The starting design was an antibody Fv modelled against the acyl carrier protein MbtL from Mycobacteriales. All structures and outcomes described here were computed, and none has been checked by experiment.

Target sequence: MSTEVAEKLEKILRGELAVSANEITRDKLLIDDLGLDSVGFALGLVLIEEQFGVTLTEDQLLVCDSFGDLVDIVSAGQATASSEATSALAE

Starting design: VH: EVQLVESGGGLVKPGGSLRLSCAASGFTFSLSNMHWVRQAPGKGLEWVSSINALGTRKYYADSVKGRFTISRDNSGNSLFLQMNSLRVEDTAVYYCARTRQSMDPGGGLVYLSNWGQGTLVTVSS VL: QSVLTQTPSASGTPGQRVTISCSGSRSNIGARSVYWFQQFPGAAPQLLIYRNNNRPSGVPARFSGSKSDTSASLAISGLRSEDEAHYYCAARDASTNGWVFGGGTKVTVL

Here is the predicted structure of the unmutated complex.
Amino acid sequence: MSTEVAEKLEKILRGELAVSANEITRDKLLIDDLGLDSVGFALGLVLIEEQFGVTLTEDQLLVCDSFGDLVDIVSAGQATASSEATSALAE
Amino acid sequence: EVQLVESGGGLVKPGGSLRLSCAASGFTFSLSNMHWVRQAPGKGLEWVSSINALGTRKYYADSVKGRFTISRDNSGNSLFLQMNSLRVEDTAVYYCARTRQSMDPGGGLVYLSNWGQGTLVTVSS
Amino acid sequence: QSVLTQTPSASGTPGQRVTISCSGSRSNIGARSVYWFQQFPGAAPQLLIYRNNNRPSGVPARFSGSKSDTSASLAISGLRSEDEAHYYCAARDASTNGWVFGGGTKVTVL
Repeated sequence: MSTEVAEKLEKILRGELAVSANEITRDKLLIDDLGLDSVGFALGLVLIEEQFGVTLTEDQLLVCDSFGDLVDIVSAGQATASSEATSALAE
Repeated sequence: EVQLVESGGGLVKPGGSLRLSCAASGFTFSLSNMHWVRQAPGKGLEWVSSINALGTRKYYADSVKGRFTISRDNSGNSLFLQMNSLRVEDTAVYYCARTRQSMDPGGGLVYLSNWGQGTLVTVSS
Repeated sequence: QSVLTQTPSASGTPGQRVTISCSGSRSNIGARSVYWFQQFPGAAPQLLIYRNNNRPSGVPARFSGSKSDTSASLAISGLRSEDEAHYYCAARDASTNGWVFGGGTKVTVL
């Protein structure tokens, strides 16, 4: 679960967000190590909603320090979104 | 404005335990990474521990690993440090500090941006 | 021992420029940004410089930071009596994501 989220997030970072780091591990800092800026964070919100069905506030995304923080917040949000989708199907 | 108020310090014998608290106000606590930094009397600053906003990632200085536990209560706007197996060298003023988001274009985190006034822990026979 | 090495003291007269050095390694200053803190006697530290060379709101322009390779420098131009304090550099270690501090520099205004 968290590994799948991490792999998809790495693809987003390397693809649309143009991160060129050799390794994207959980301890990498989004800004200091991976070079994300305000545009990258703004585009990241859109891509996360598209890829995971997770709506994060800008503040929630901007508080993420490391890649691991990002994985954790998306994984938590994905669990919530999955639960809501299941409830809608059970109507 | 931003306030960080530490409490729970005091005199304790070696091998004892203390629990420090830091009450936060004037900012959204649940969106801030938090830190403990200590300063022995007449000495420099030493980082002790950090915890991310979600509480899912915790970091410790080697000197305190296995003895200290950082935790947070986001609904109560509080940061904690449980200190067990205390040693004389743990004697210090313990500061609570936060990391904030930058308000500048470009964004980013500003580490250790605000500090409390500290609480004194004295470990002595 | 990943403590950053600072000059222990520096002094100047009002109006002079004072420079404080901070020496680290590839795992800290070489890989991560440098922070500077000011501490007056009896008070908590305050953030002075973040991310190598940025000043928080309220910090006068006479304070400036720089970084080259594994070393960092804090300069105080136009030294004033209220600048008498201890100054600490800090960085996150890239291998642990923990923080390391310098030993501090006492600045004395003569």

Residues are numbered sequentially along each chain, not by an antibody convention. The Fv sat on a surface rich in aspartate. Heavy Leu31, Ala53 and Gln101 covered the target helix spanning Asp59 to Val63, while heavy Asn52, Leu54, Thr56 and Arg57 met the helix bearing Asp69 and Asp72. Heavy Leu109, heavy Tyr111 and light Arg92 converged on target Asp65, in the loop between them. Light Arg32 and Arg51 formed salt bridges with target Asp33 and Asp32, respectively.

## Variant 1: heavy 31 and light 92

Changing heavy Leu31 to Trp and light Arg92 to Leu made predicted binding much weaker. In CDR-H1, the tryptophan lay against target Asp59 and Val63 but lost Gln60. In CDR-L3, the leucine kept contact with target Leu29 but could not replace the salt bridge to Asp65. That lost charge pair was a plausible cause, although neither substitution was tested alone.

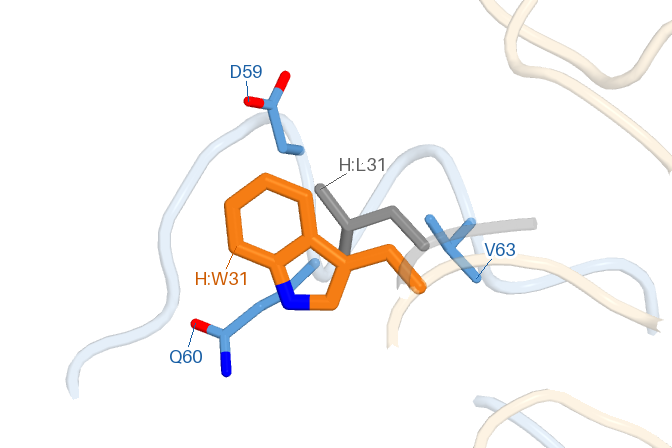
Heavy Leu31 to Trp, with the old side chain in gray, the new one in orange, and target Asp59, Gln60 and Val63 in blue. Dashes in these pictures mark polar contacts in a single prediction; some don't hold up in repeat predictions, and the text doesn't count them.

## Variant 2: light 99

With light Trp99 changed to Tyr, the modelled interface improved, and this variant became the parent. Neither ring made steady contact with the target from this CDR-L3 position. Elsewhere, heavy Arg57 no longer lay near the like charge of target Arg26, and heavy Leu31 lost target Val63. Any benefit was presumably indirect.

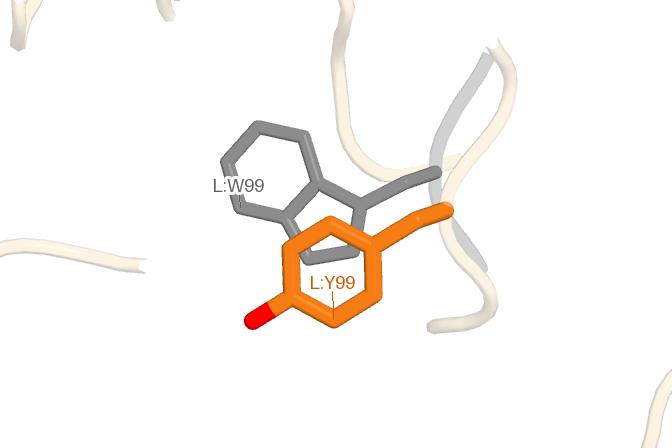
Light Trp99 to Tyr, with no target residue close enough to draw.

## Variant 3: heavy 33 and 54

The variant combining heavy Asn33 to Trp with heavy Leu54 to His was predicted to bind worse. The CDR-H1 tryptophan gained a hydrogen bond to the backbone of target Val63 and rested against Asp65 and Asp69. In CDR-H2, however, the histidine lost contact with target Asp72, and heavy Asn52 and Thr56 lost their hydrogen bonds. Losses in one loop may have outweighed gains in the other.

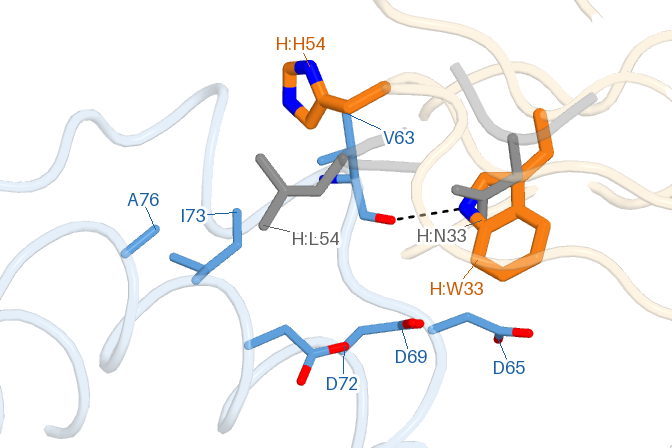
Heavy Asn33 to Trp and Leu54 to His, near target Val63, Asp65, Asp69 and Asp72.

## Variant 4: heavy 52 and 111

Heavy Asn52 to Asp, together with heavy Tyr111 to Asn, was expected to reduce affinity greatly. The original residues had hydrogen-bonded to target Asp69 and Asp65, respectively, but the variant could not be placed reliably on the target. The new carboxylate may have repelled Asp69, and asparagine may have been too short to reach Asp65.

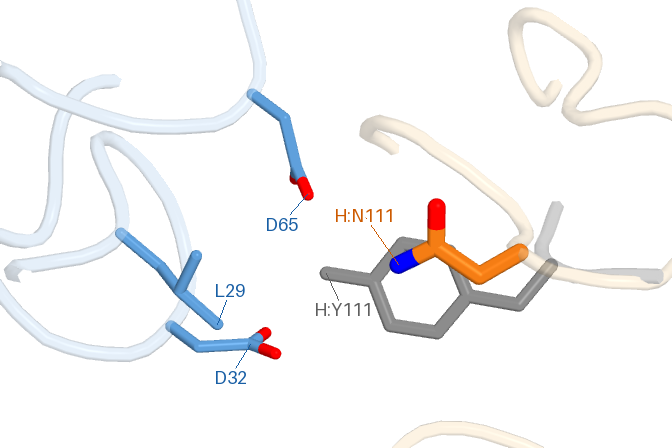
Heavy Tyr111 to Asn, with target Leu29, Asp32 and Asp65.

## Variant 5: heavy 109

Heavy Leu109 to Ile was predicted to weaken binding sharply. The CDR-H3 leucine had touched target Val63 and Asp65, whereas isoleucine kept only Asp65. Heavy Leu31 and Gln101 also lost their contacts with target Asp59. Isoleucine branches closer to the backbone, which may have disturbed the loop despite the unchanged size.

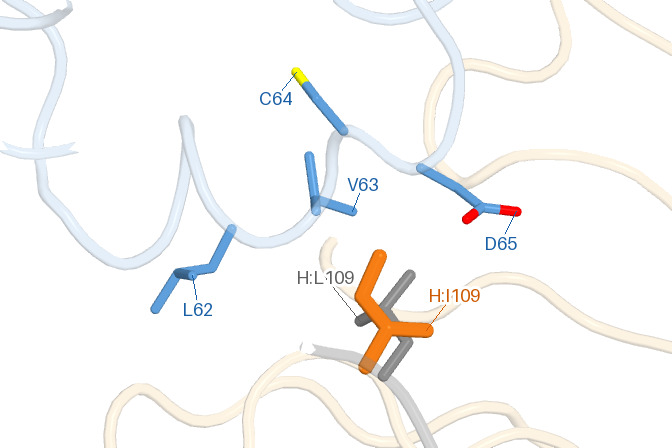
Heavy Leu109 to Ile, beside target Leu62, Val63, Cys64 and Asp65.

## Variant 6: light 32

When light Arg32 was changed to Tyr, predicted binding was far weaker. This CDR-L1 arginine had lain against target Leu29 and paired with Asp33. No dependable model of the new complex emerged, so the explanation remained an inference: a neutral ring probably suited this acidic patch less than a positive charge did.

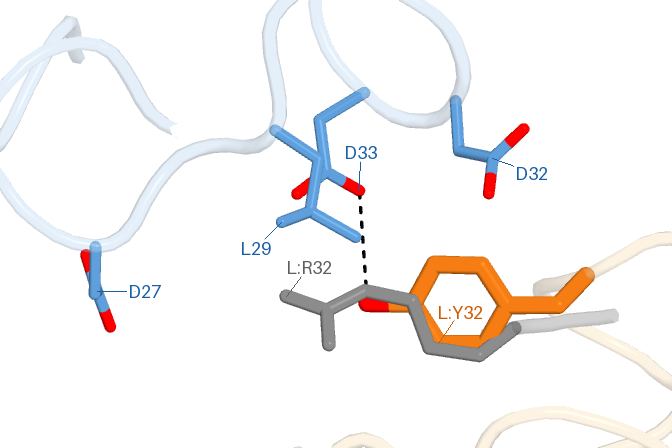
Light Arg32 to Tyr, with target Asp27, Leu29, Asp32 and Asp33.

## Variant 7: heavy 101

After heavy Gln101 was changed to Trp, the modelled interface deteriorated markedly. The indole in CDR-H3 kept contact with target Leu62 and reached Ile31 and Phe41, but the hydrogen bond to the Asp59 backbone disappeared. Added hydrophobic contact did not help, perhaps because so bulky a ring was hard to accommodate.

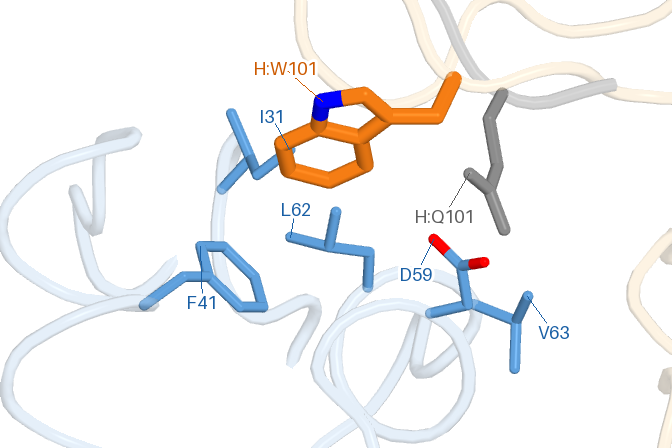
Heavy Gln101 to Trp, among target Ile31, Phe41, Asp59 and Leu62.

## Variant 8: heavy 102

Heavy Ser102 to Thr left predicted binding about the same. Neither CDR-H3 side chain engaged the target steadily. Hydrogen bonds appeared elsewhere, from heavy Asn33 to the target Val63 backbone and from the light Ser33 backbone to target Asp32, without evident benefit. The parent was retained.

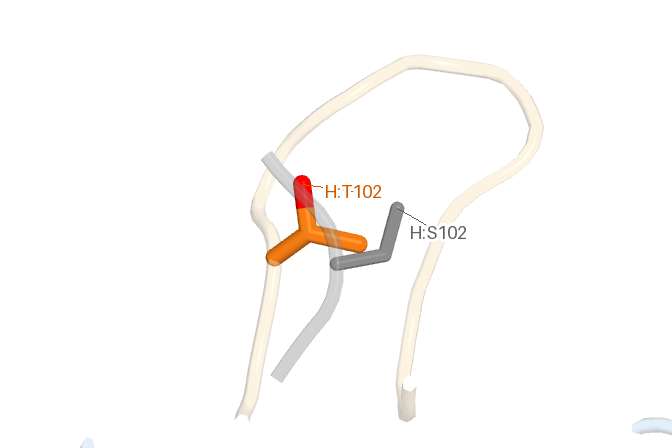
Heavy Ser102 to Thr, with no target residue within drawing range.

## Variant 9: heavy 31 and 101

Heavy Leu31 to Tyr and heavy Gln101 to Pro together made little difference to expected affinity and were not kept. The tyrosine held target Asp59 but lost Gln60. The proline only grazed target Leu62 and made no hydrogen bond to the Asp59 backbone. That bond therefore seemed dispensable, unless the tyrosine compensated for it.

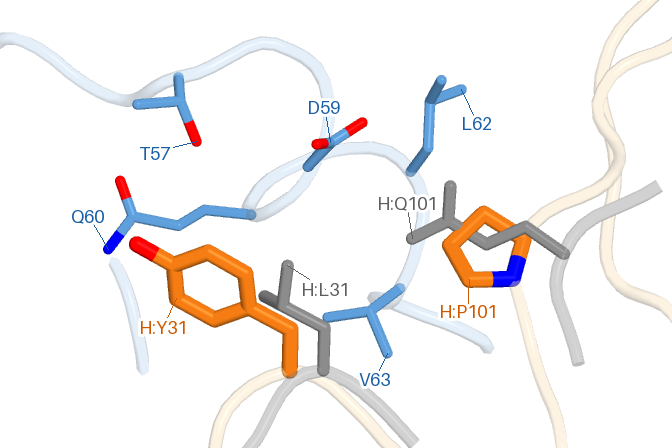
Heavy Leu31 to Tyr and Gln101 to Pro, with target Asp59, Gln60, Leu62 and Val63.

## Variant 10: heavy 57

The heavy Arg57 to Pro variant was predicted to bind much worse. From CDR-H2, the arginine had formed salt bridges with target Asp27 and Asp69, whereas proline scarcely reached the surface. Heavy Leu54 and Thr56 also lost hold of target Asp72. Besides removing a complementary charge, proline may have distorted the loop.

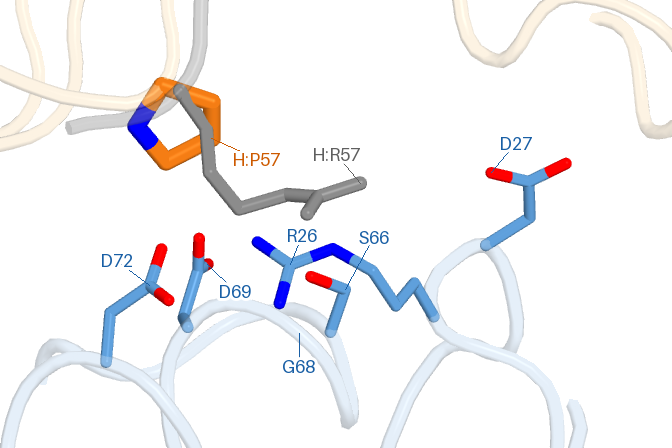
Heavy Arg57 to Pro, near target Arg26, Asp27, Asp69 and Asp72.

## Variant 11: heavy 59 and 109

Pairing heavy Tyr59 to Asn with heavy Leu109 to Tyr was expected to reduce affinity substantially. Heavy position 59 lost only marginal contacts. Heavy Tyr109 reached target Ile31 and hydrogen-bonded to the backbone of Cys64 and Asp65, and heavy Met103 gained packing nearby. Yet heavy Leu54 and Thr56 lost target Asp72, suggesting that the new CDR-H3 fit came at the expense of CDR-H2.

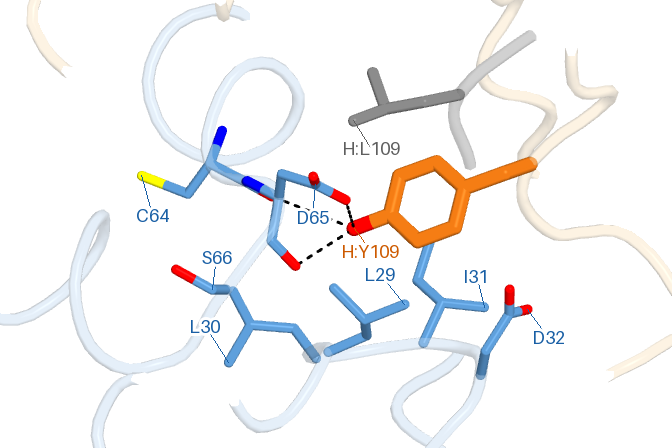
Heavy Leu109 to Tyr, beside target Ile31, Cys64 and Asp65.

## Variant 12: heavy 32

With heavy Ser32 changed to Thr, the modelled interface was essentially unchanged. Both CDR-H1 residues merely brushed target Val63, and no other contacts shifted. The extra methyl group appeared to be tolerated, but it was not carried forward.

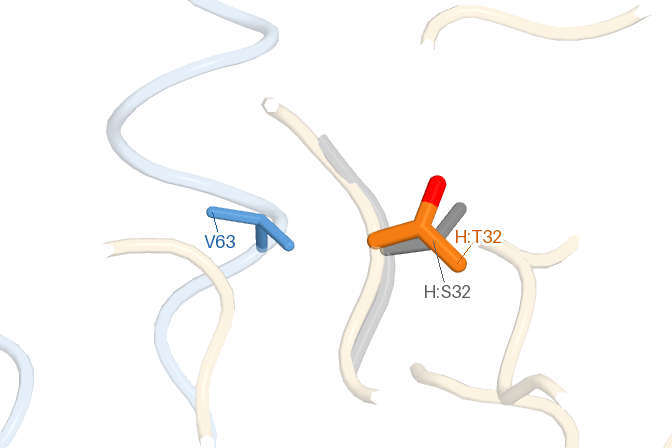
Heavy Ser32 to Thr, next to target Val63.

## Variant 13: heavy 107 and 111

Heavy Gly107 to Ser and heavy Tyr111 to Phe were together predicted to weaken binding severely. The glycine had made no steady contact, while the tyrosine had hydrogen-bonded to target Asp65. The variant's position on the target was too uncertain to assign contacts. Loss of the tyrosine hydroxyl, reduced CDR-H3 flexibility, or both could have been responsible.

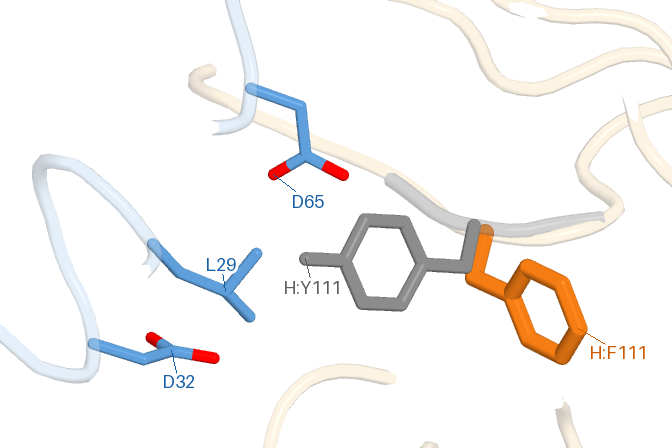
Heavy Tyr111 to Phe, overlaid on the parent's pose, with target Leu29, Asp32 and Asp65.

## Variant 14: heavy 32 and light 32

Combining heavy Ser32 to Pro with light Arg32 to Tyr gave much weaker predicted binding. The proline lost a faint contact with target Val63. The tyrosine lay against target Leu29 and Asp32 but offered Asp33 a hydrogen bond in place of a salt bridge. As in variant 6, the positive charge seemed important, although the proline's share was unknown.

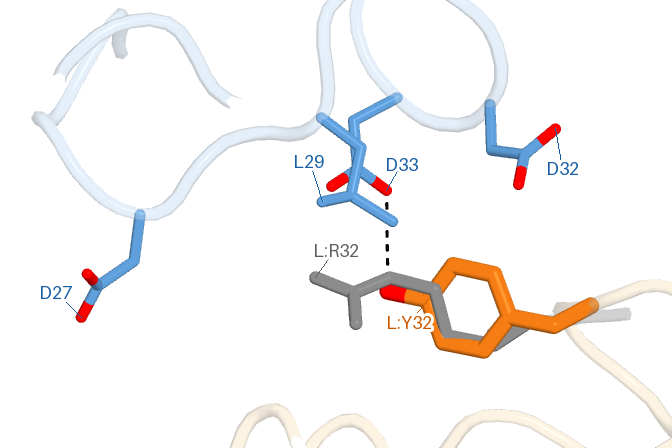
Light Arg32 to Tyr, facing target Asp27, Leu29, Asp32 and Asp33.

## Variant 15: heavy 31 and light 92

A variant carrying heavy Leu31 to Ile and light Arg92 to Asp was predicted to bind far worse. The leucine had contacted target Asp59 and Gln60, and the arginine had paired with Asp65. The new complex could not be modelled with confidence. Repulsion between light Asp92 and target Asp65 was a likely cause, though the isoleucine may have contributed.

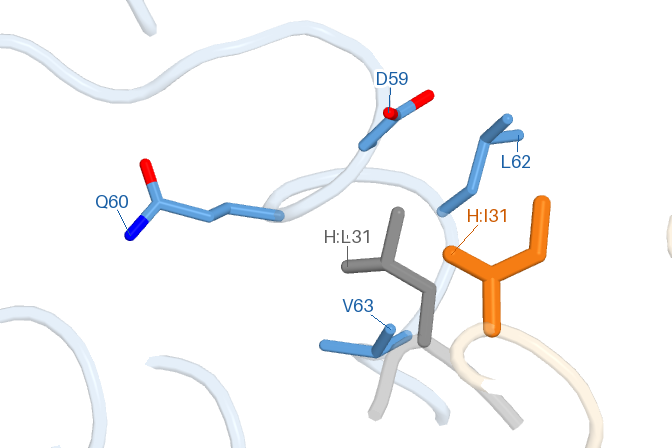
Heavy Leu31 to Ile, with target Asp59, Gln60, Leu62 and Val63.

## Variant 16: heavy 101 and light 56

Heavy Gln101 to Thr, together with light Pro56 to Ala, was expected to enhance affinity, and both entered the parent. The threonine gave up the hydrogen bond to the target Asp59 backbone but touched Val63 as well as Leu62. Light position 56, in CDR-L2, made no steady contact before or after. Heavy Asn33 and Arg57 gained hydrogen bonds to the target backbone at Val63 and Gly68, while the arginine lost its salt bridges to Asp27 and Asp69. A compact residue may have suited the hydrophobic patch, but the two substitutions could not be separated.

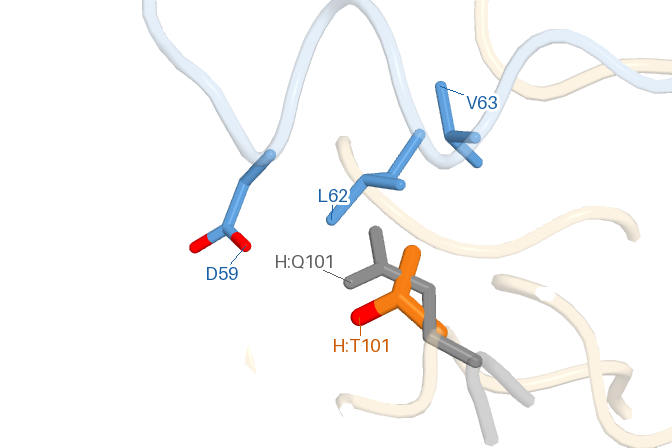
Heavy Gln101 to Thr, beside target Asp59, Leu62 and Val63.

## Variant 17: heavy 58

Changing heavy Lys58 to Tyr had no clear effect on predicted binding, so the parent stood. Neither CDR-H2 residue made lasting contact with the target. Neighboring heavy Arg57 gained salt bridges to target Asp27 and Asp69, lost that to Asp72, and moved its hydrogen bond from the Gly68 backbone to that of Arg26. These arrangements appeared roughly equivalent.

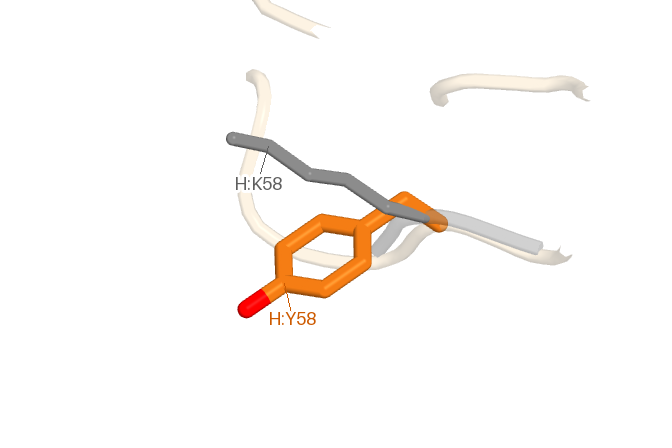
Heavy Lys58 to Tyr, with no target residue near enough to show.

## Variant 18: heavy 113 and light 34

Heavy Ser113 to Met and light Val34 to Ala were together predicted to strengthen binding, and both were kept. Neither site, in CDR-H3 and CDR-L1 respectively, touched the target steadily before or after. Elsewhere, heavy Arg100 and Arg57 gained salt bridges to target Asp59 and Asp69, and heavy Asn33 hydrogen-bonded to Asp65, while some packing on target Val63 was lost. The pair may have acted by repositioning the loops.

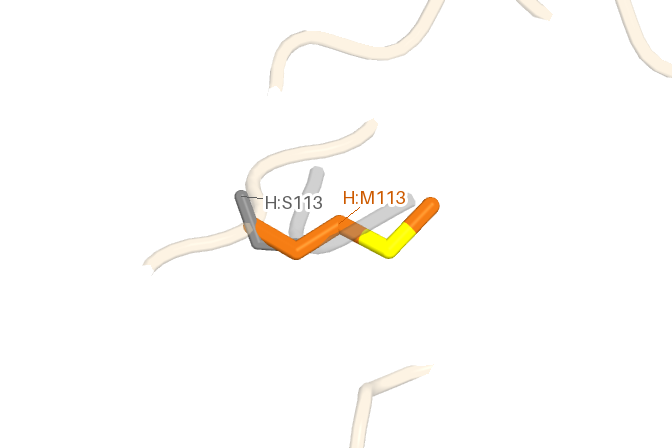
Heavy Ser113 to Met, with no target residue close enough to appear.

## The resulting design

Variant 18 was the best overall, with much stronger predicted binding than the starting design and a confidently modelled interface. It carried heavy Gln101 to Thr and Ser113 to Met, and light Val34 to Ala, Pro56 to Ala and Trp99 to Tyr. Of these positions, only heavy 101 steadily touched the target.

Final design: VH: EVQLVESGGGLVKPGGSLRLSCAASGFTFSLSNMHWVRQAPGKGLEWVSSINALGTRKYYADSVKGRFTISRDNSGNSLFLQMNSLRVEDTAVYYCARTRTSMDPGGGLVYLMNWGQGTLVTVSS VL: QSVLTQTPSASGTPGQRVTISCSGSRSNIGARSAYWFQQFPGAAPQLLIYRNNNRASGVPARFSGSKSDTSASLAISGLRSEDEAHYYCAARDASTNGYVFGGGTKVTVL

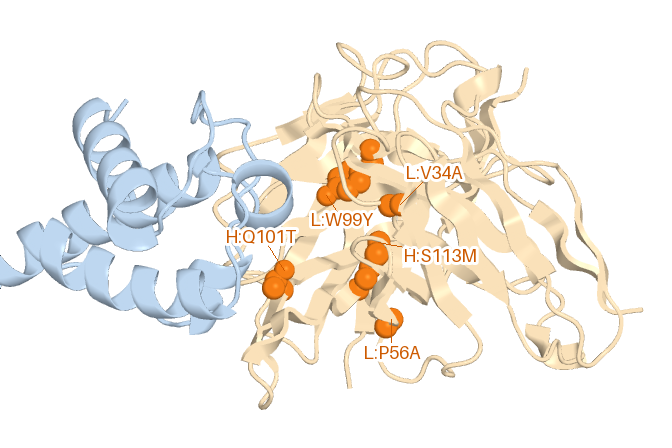
The whole final complex, with the target in pale blue, the binder in pale orange, and side chains that differ from the start as orange spheres.

## What the target wanted from a binder

The predictions favored positive charges and hydrogen-bond donors facing the target's aspartates. In the final model, light Arg32 paired with target Asp33, light Arg92 with Asp65, heavy Arg100 with Asp59, and heavy Arg57 with Asp69 and Asp72. Single substitutions supported keeping light Arg32 and heavy Arg57, whereas the case for light Arg92 rested on paired changes. Small polar residues supplied hydrogen bonds at heavy 33, 52 and 56 and at light 33 and 97.

For packing, the predictions favored moderate size: leucine at heavy 54 and 109, and a compact residue such as threonine at heavy 101 against target Leu62, which heavy Met103 also covered. Heavy Leu31 lay on target Asp59 and Gln60, and heavy Leu109 finished against target Ile31, Asp37, Ser38 and Phe41. Heavy Tyr111 was not among the final contacts, but both paired variants that replaced it were predicted to bind far worse.

The models argued against removing or reversing the interface's positive charges, placing tryptophan at heavy 101 or isoleucine at heavy 109, and gaining new contacts at the cost of the CDR-H2 hold on target Asp72. They favored preserving the charged contacts while adjusting residues just outside the interface.